A binder for this site on a DUF3846 domain-containing protein from Streptomycetaceae faces a mixed chemical problem. Strands offer backbone groups that need hydrogen-bond partners, while greasy valine, leucine and tryptophan side chains lie among acidic residues and an arginine. The binder has to cover the nonpolar patches without leaving charges buried and unpaired.

Target sequence: MTITPSALLITPEADVVPVDLPVGSGDRLTVMYAVIRCRSVDVVALTDRLDMWLDDEGLYTQPVNLVATALARRFGRTYQAYHGPVLLTGGADEEGETVPLSKDKVLALLASLMDL

Starting nanobody: QVQLVESGGGSVQAGGSLRLSCAASGSTGRINAMGWFRQAPGKEREGVAALSRRIGKTYYADSVKGRFTVSLDNAKNTVYLQMNSLKPEDTALYYCAADSGTLRQFYEHVNADYWGQGTQVTVSA

In silico complex, binder last:
Amino acid sequence: MTITPSALLITPEADVVPVDLPVGSGDRLTVMYAVIRCRSVDVVALTDRLDMWLDDEGLYTQPVNLVATALARRFGRTYQAYHGPVLLTGGADEEGETVPLSKDKVLALLASLMDL
Amino acid sequence: QVQLVESGGGSVQAGGSLRLSCAASGSTGRINAMGWFRQAPGKEREGVAALSRRIGKTYYADSVKGRFTVSLDNAKNTVYLQMNSLKPEDTALYYCAADSGTLRQFYEHVNADYWGQGTQVTVSA
């Protein structure tokens, strides 16, 4: 079984870009660093099945990501803004590994983002 | 609806060891950050050790580095704090906490969605 393009990058310029995440955790982090353009990531669990990854130091160094901030508010995260490019993925499996977004979830997220 | 139940506190002589456990139950799928905070009499609550379930990154207070280890058993939704080489200065009420947001905000700002009731650790000279 291959991993399909099943993550979504949201840039501070409001671009929404599909991203193909590799299976291994080290390789996955390398891709995250590249697309978020950071040296250290952190994560917000928006739901038990939806994670938002971001630059750990983005609060200090990156512009506000208005789309990501508005999306997080929809899930109850209303007390801070989020900065820089963010990557949406599925949640964690039983082993703690990142689950890719399903095709249906990608489509639902794109629709939700259009409604922002 | 996450409940956090601590156990493992108690009294020990300086140089001894204790292992704290914190079992999380309920809707734990949203939990990213888990960890331990402590409050000594007359002091503010401070971070001791924390980890991210998603990233595997950990933070430790400088005063406990090399002596304390935080770890996670994902299958049991349980975070542990192994405390070795205990000192009287480690005497405090230890709290388990959990949060859905970033590990950095959780640890540095002592900010969590869920808190346990605390377990007392007393280290005698």

All structures here were modelled, so every effect on binding is a prediction rather than a measurement. Residues are numbered sequentially along each chain, not by an antibody scheme. Substitutions were always in the binder, and each trial was compared with the baseline, the best design up to that point.

## Trial 1: N32D, L103P

N32D with L103P was predicted to bind far worse, and no reliable complex emerged. In CDR1, N32 had hydrogen-bonded to the backbone of target V43, while the CDR3 backbone at L103 had bonded to target D42. Aspartate cannot donate a hydrogen bond as asparagine does, and proline lacks a backbone NH, so either could have been responsible.

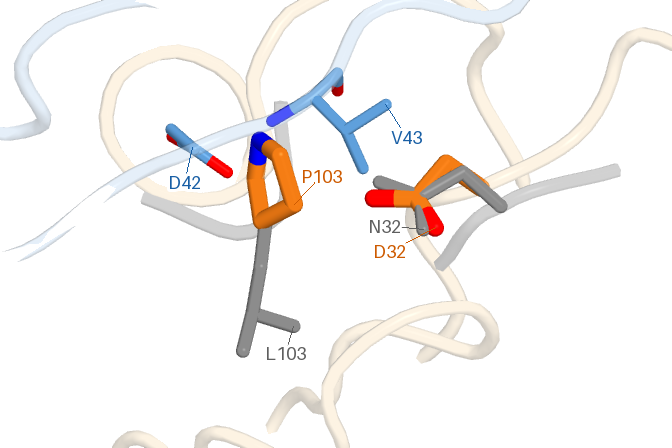
N32D and L103P beside target D42 and V43, with old side chains gray, new ones orange and target residues blue. Only one of the repeated predictions is pictured each time, with dashes for its possible hydrogen bonds; the description keeps to bonds found in a majority of the models.

## Trial 2: G29S, N32W, R54S, Q105G

These four substitutions also gave far worse predicted binding, with no dependable pose. R54, in CDR2, had formed a salt bridge with target D51 and lain against V43, W53 and A92, a reach that serine lacks. Glycine removed Q105's contact with target Y79, and tryptophan added bulk beside V43. G29 had only grazed target D48.

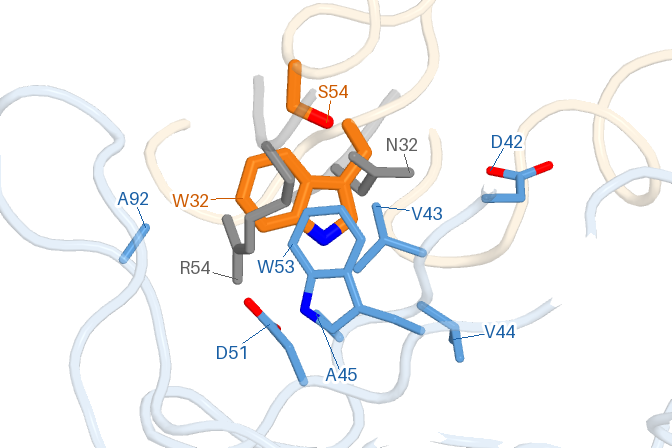
N32W and R54S near target V43, D51, W53 and A92.

## Trial 3: N32F, S100K

The variant carrying N32F and S100K was predicted to bind far worse. F32 rested against target V44, A45 and D51 but gave up the hydrogen bond to V43. In CDR3, K100 kept the backbone pairing with target A45, yet replaced serine's hydrogen bond to target R77 with a nearby positive charge. Repulsion plausibly contributed.

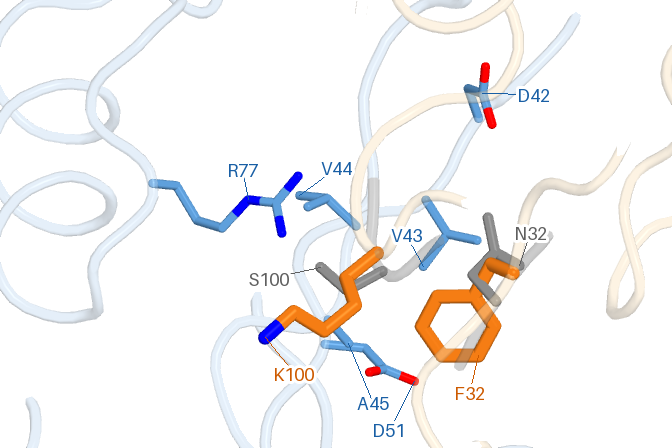
S100K and N32F among target V43, V44, A45, D51 and R77.

## Trial 4: R54W, T102R, Q105T, E108L

Predicted binding was far worse with this set, and the model found no convincing placement. Tryptophan could not reproduce R54's salt bridge with target D51, and arginine may have crowded the spot where T102 met target D42. Q105 had bonded to target Y79 and E108 had brushed Y60, but the separate effects could not be resolved.

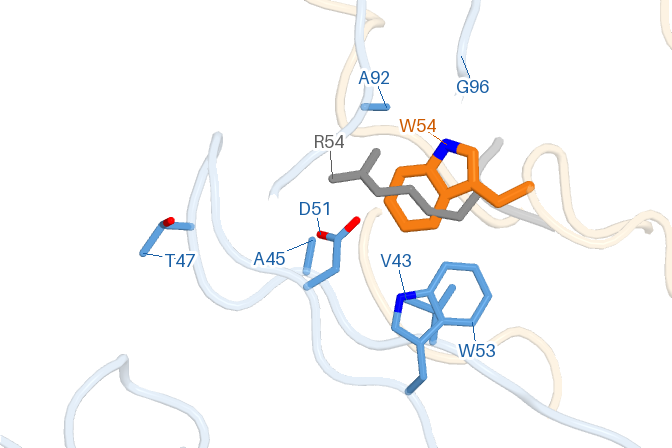
R54W near target V43, D51, W53 and A92.

## Trial 5: H109F, N111D

H109F and N111D, both in CDR3, were predicted to bind better and became the baseline. H109 had made no lasting contact, whereas F109 settled against target L59, a natural partner for a nonpolar ring. Position 111 shifted from a faint contact with target Y79 to one with Q80. Binder N32 also gained a hydrogen bond to target D42, although R54 lost some packing. The phenylalanine offered the clearest explanation, but it was not tested alone.

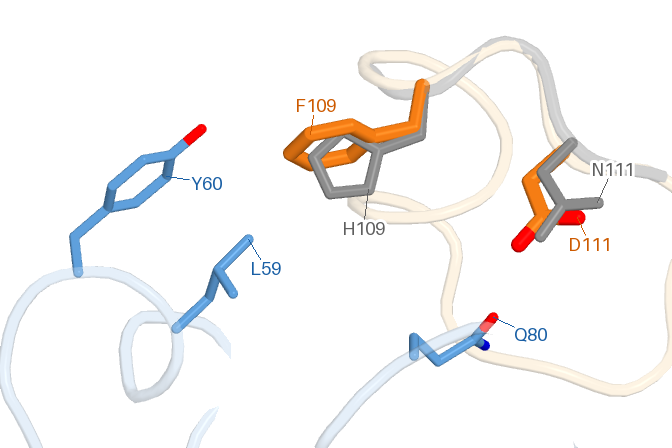
H109F and N111D near target L59, Y60 and Q80, with the old binder laid onto the new pose.

## Trial 6: R30I, D99W

Combining R30I with D99W led to far worse predicted binding. R30, in CDR1, had hydrogen-bonded to the backbone of target A45 and L46 while lying along T47 and D48. Isoleucine has no side-chain donor and scarcely reached this strand. In CDR3, W99 gave up aspartate's salt bridge with target R77 and found no stable replacement. Binder F109 also lost contact with target L59.

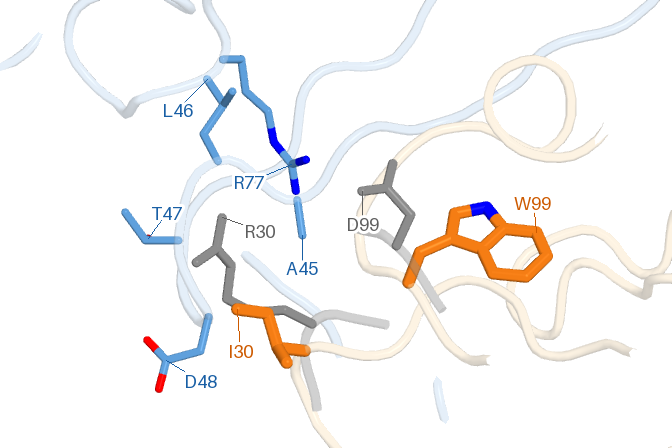
R30I and D99W beside target A45, L46, T47, D48 and R77.

## Trial 7: S52D, K57R, D99Y, L103I

This variant was predicted to bind far worse and had no trustworthy pose. S52D placed an acid where serine had skimmed target D42, inviting repulsion. K57R kept its charge but reshaped a CDR2 side chain that had bonded to target S40 and D56. Tyrosine could not keep D99's salt bridge, and L103I added branching beside the backbone bond to D42. No single cause stood out.

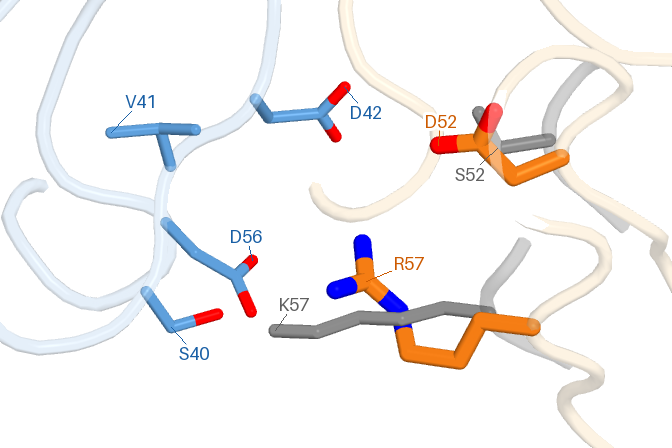
K57R and S52D near target S40, V41, D42 and D56, with the variant laid onto the earlier design's pose.

## Trial 8: R30S, S52R, I55Y, D99Q

Together these substitutions made predicted binding far worse, leaving the pose uncertain. Serine was probably too short to reach the target backbone as R30 had, and glutamine neutralized the partner of target R77. S52R and I55Y both enlarged CDR2 residues next to target D42, which may have caused crowding.

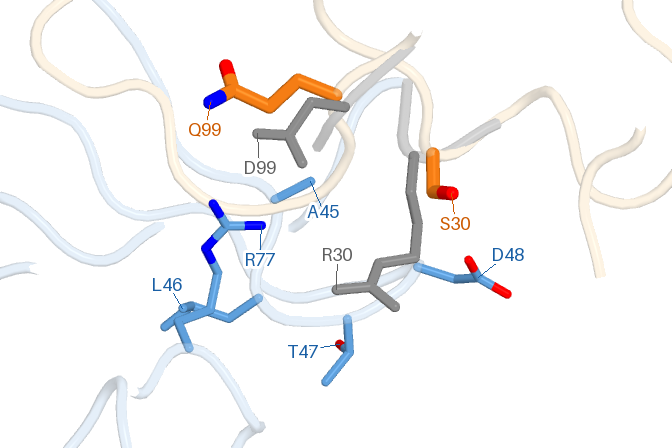
R30S and D99Q near target A45, L46, D48 and R77, with the variant laid onto the earlier design's pose.

## Trial 9: S100G, G101P, T102N, Q105K

With these CDR3 changes, the nanobody was predicted to bind far worse. G100 lost both the backbone pairing with target A45 and the hydrogen bond to R77. P101 and K105 touched target Q80, K105 bonded to the backbone of A81, and N102 stayed against D42, but these contacts did not compensate. Flexible glycine followed by rigid proline may have reshaped the loop where it joined the target strand.

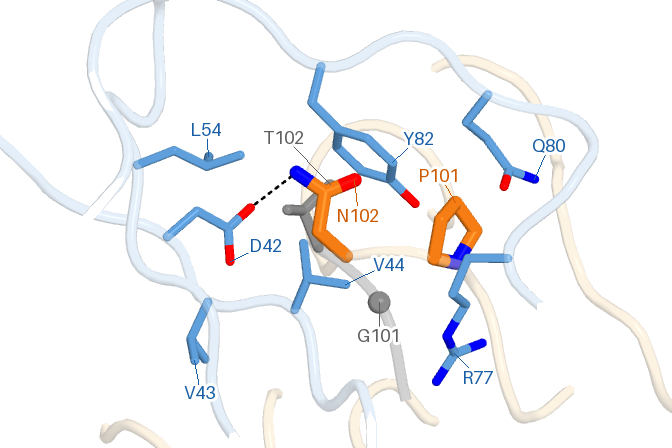
T102N and G101P among target D42, V43, V44, R77 and Q80.

## Trial 10: M34L, S100A

The pair M34L and S100A was predicted to bind better and was carried forward. A100 kept the backbone pairing with target A45 while dropping the hydrogen bond to R77, so the serine hydroxyl appeared dispensable. Neither residue at position 34 made lasting contact with the target. The contacts did not explain the gain.

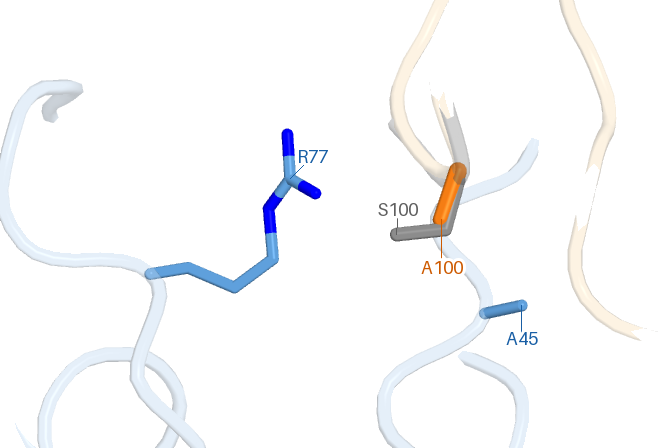
S100A beside target A45 and R77.

## Trial 11: N32G, G101I

Far worse predicted binding followed N32G and G101I, with no credible complex. Glycine erased N32's hydrogen bonds to target D42 and V43. G101 had sat close to target V43, V44 and R77, where there may have been no room for a branched side chain.

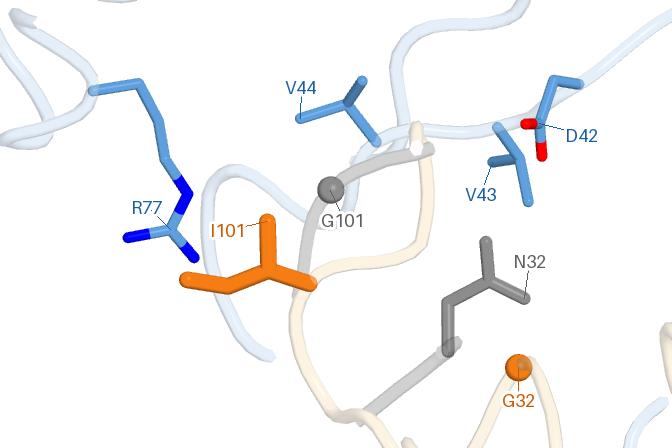
G101I and N32G near target D42, V43, V44 and R77.

## Trial 12: R54Y, I55L

R54Y plus I55L was predicted to bind worse. Y54 lay against target V43 and D51 but could not form the salt bridge. L55 reached target V41 and W53 in addition to D42, while binder D111 lost a hydrogen bond to target Q80. The extra packing apparently did not repay the lost polar interactions.

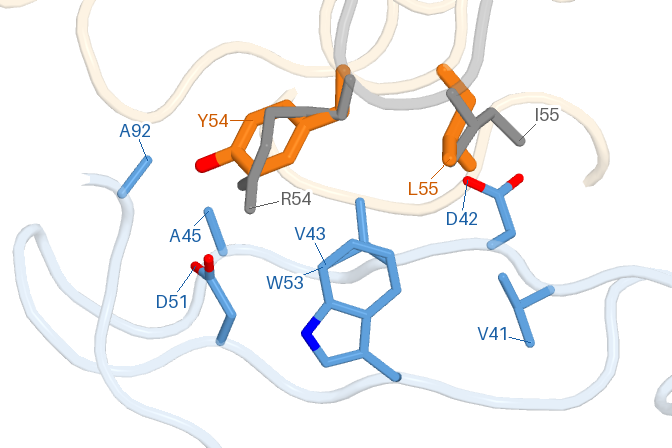
R54Y and I55L among target V41, D42, V43, D51 and W53.

## Trial 13: G29R, N32T, D99S, Q105L

This combination was predicted to bind better and became the new baseline. R29 reached target D48, an acidic neighbor suited to arginine, though the contact was packing rather than a salt bridge. L105 stayed against target Q80 as glutamine had. T32 surrendered the hydrogen bonds to target D42 and V43, and S99 the salt bridge with R77, so these were not indispensable and need not explain the earlier setbacks. Meanwhile, binder I55 gained packing with target V41 and W53, and R54 with A92. Smaller residues may have let CDR2 seat more closely, but no substitution was isolated.

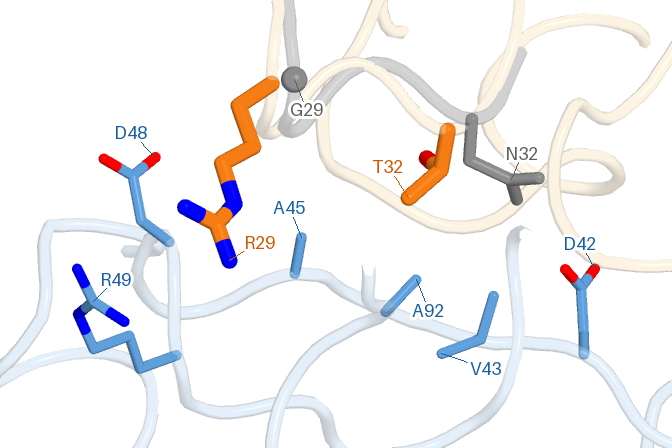
N32T and G29R near target D42, V43, A45 and D48.

## Trial 14: I55V, A100L

With I55V and A100L, the design was predicted to bind about as well as the baseline, which was retained. V55 still covered target V41 and W53 but no longer reached D42. L100 preserved the backbone pairing with target A45, suggesting that bulk alone had not been the trouble with lysine there.

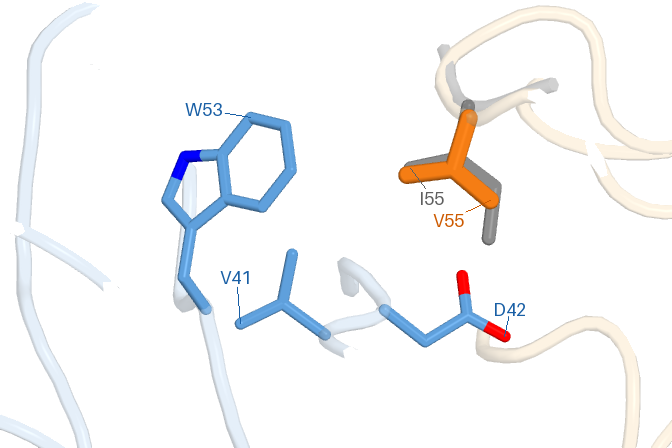
I55V beside target V41, D42 and W53.

## Trial 15: R54E, R104E

The charge reversals R54E and R104E were predicted to bind far worse, and no reliable pose remained. R54 had paired with target D51. R104, in CDR3, had formed salt bridges with target D56 and E57 while lying against L59 and Y60. Glutamates would face acids at both sites, making repulsion the likely cause.

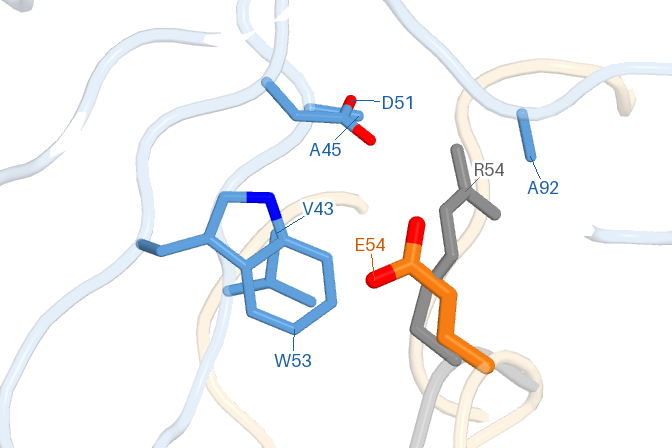
R54E near target V43, D51 and W53, with the variant laid onto the earlier design's pose.

## The resulting design

The best design came from trial 13 and carried G29R, N32T, M34L, D99S, S100A, Q105L, H109F and N111D. It was predicted to bind far better than the starting nanobody, with a confidently modelled interface.

Final sequence: QVQLVESGGGSVQAGGSLRLSCAASGSTRRITALGWFRQAPGKEREGVAALSRRIGKTYYADSVKGRFTVSLDNAKNTVYLQMNSLKPEDTALYYCAASAGTLRLFYEFVDADYWGQGTQVTVSA

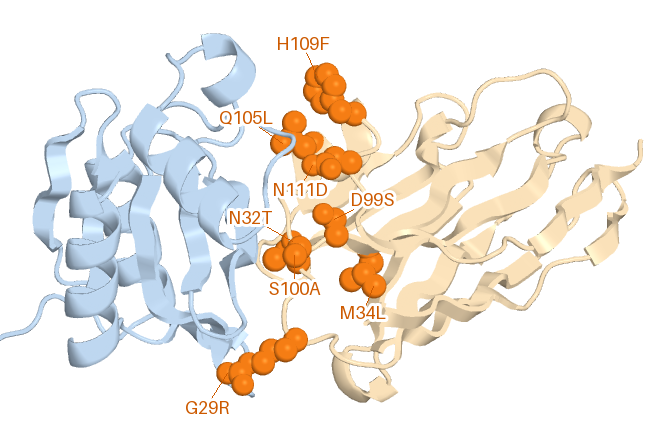
The final complex, with the target pale blue, the binder pale orange and side chains that differ from the start as orange spheres.

The predictions favor long, positive binder side chains facing the target's acids: R54 at D51, K57 at D56, and R104 at D56 and E57. They also favor R30 bonding to the backbone of target A45 and L46, with R29 alongside D48. Binder D113 supplies the opposite charge for target R77.

Backbone bonds hold CDR3 to the target strand, from binder position 100 to A45 and from 103 and 104 to D42. Alanine or leucine suited position 100, followed by glycine at 101. Nonpolar contacts complete the fit, with isoleucine or valine at 55 over target V41 and W53, and phenylalanine at 109 against L59. At the edge, binder E108 and D111 hydrogen-bond to target Y60 and Q80.

Because substitutions came in groups, the cautions are inferences. The predictions argue against replacing the arginines at 30, 54 and 104, adding acids opposite the target's acids, or putting lysine at 100 near target R77. They also disfavor aromatic bulk at 32 and 99, and proline in the stretch of CDR3 that follows the target strand.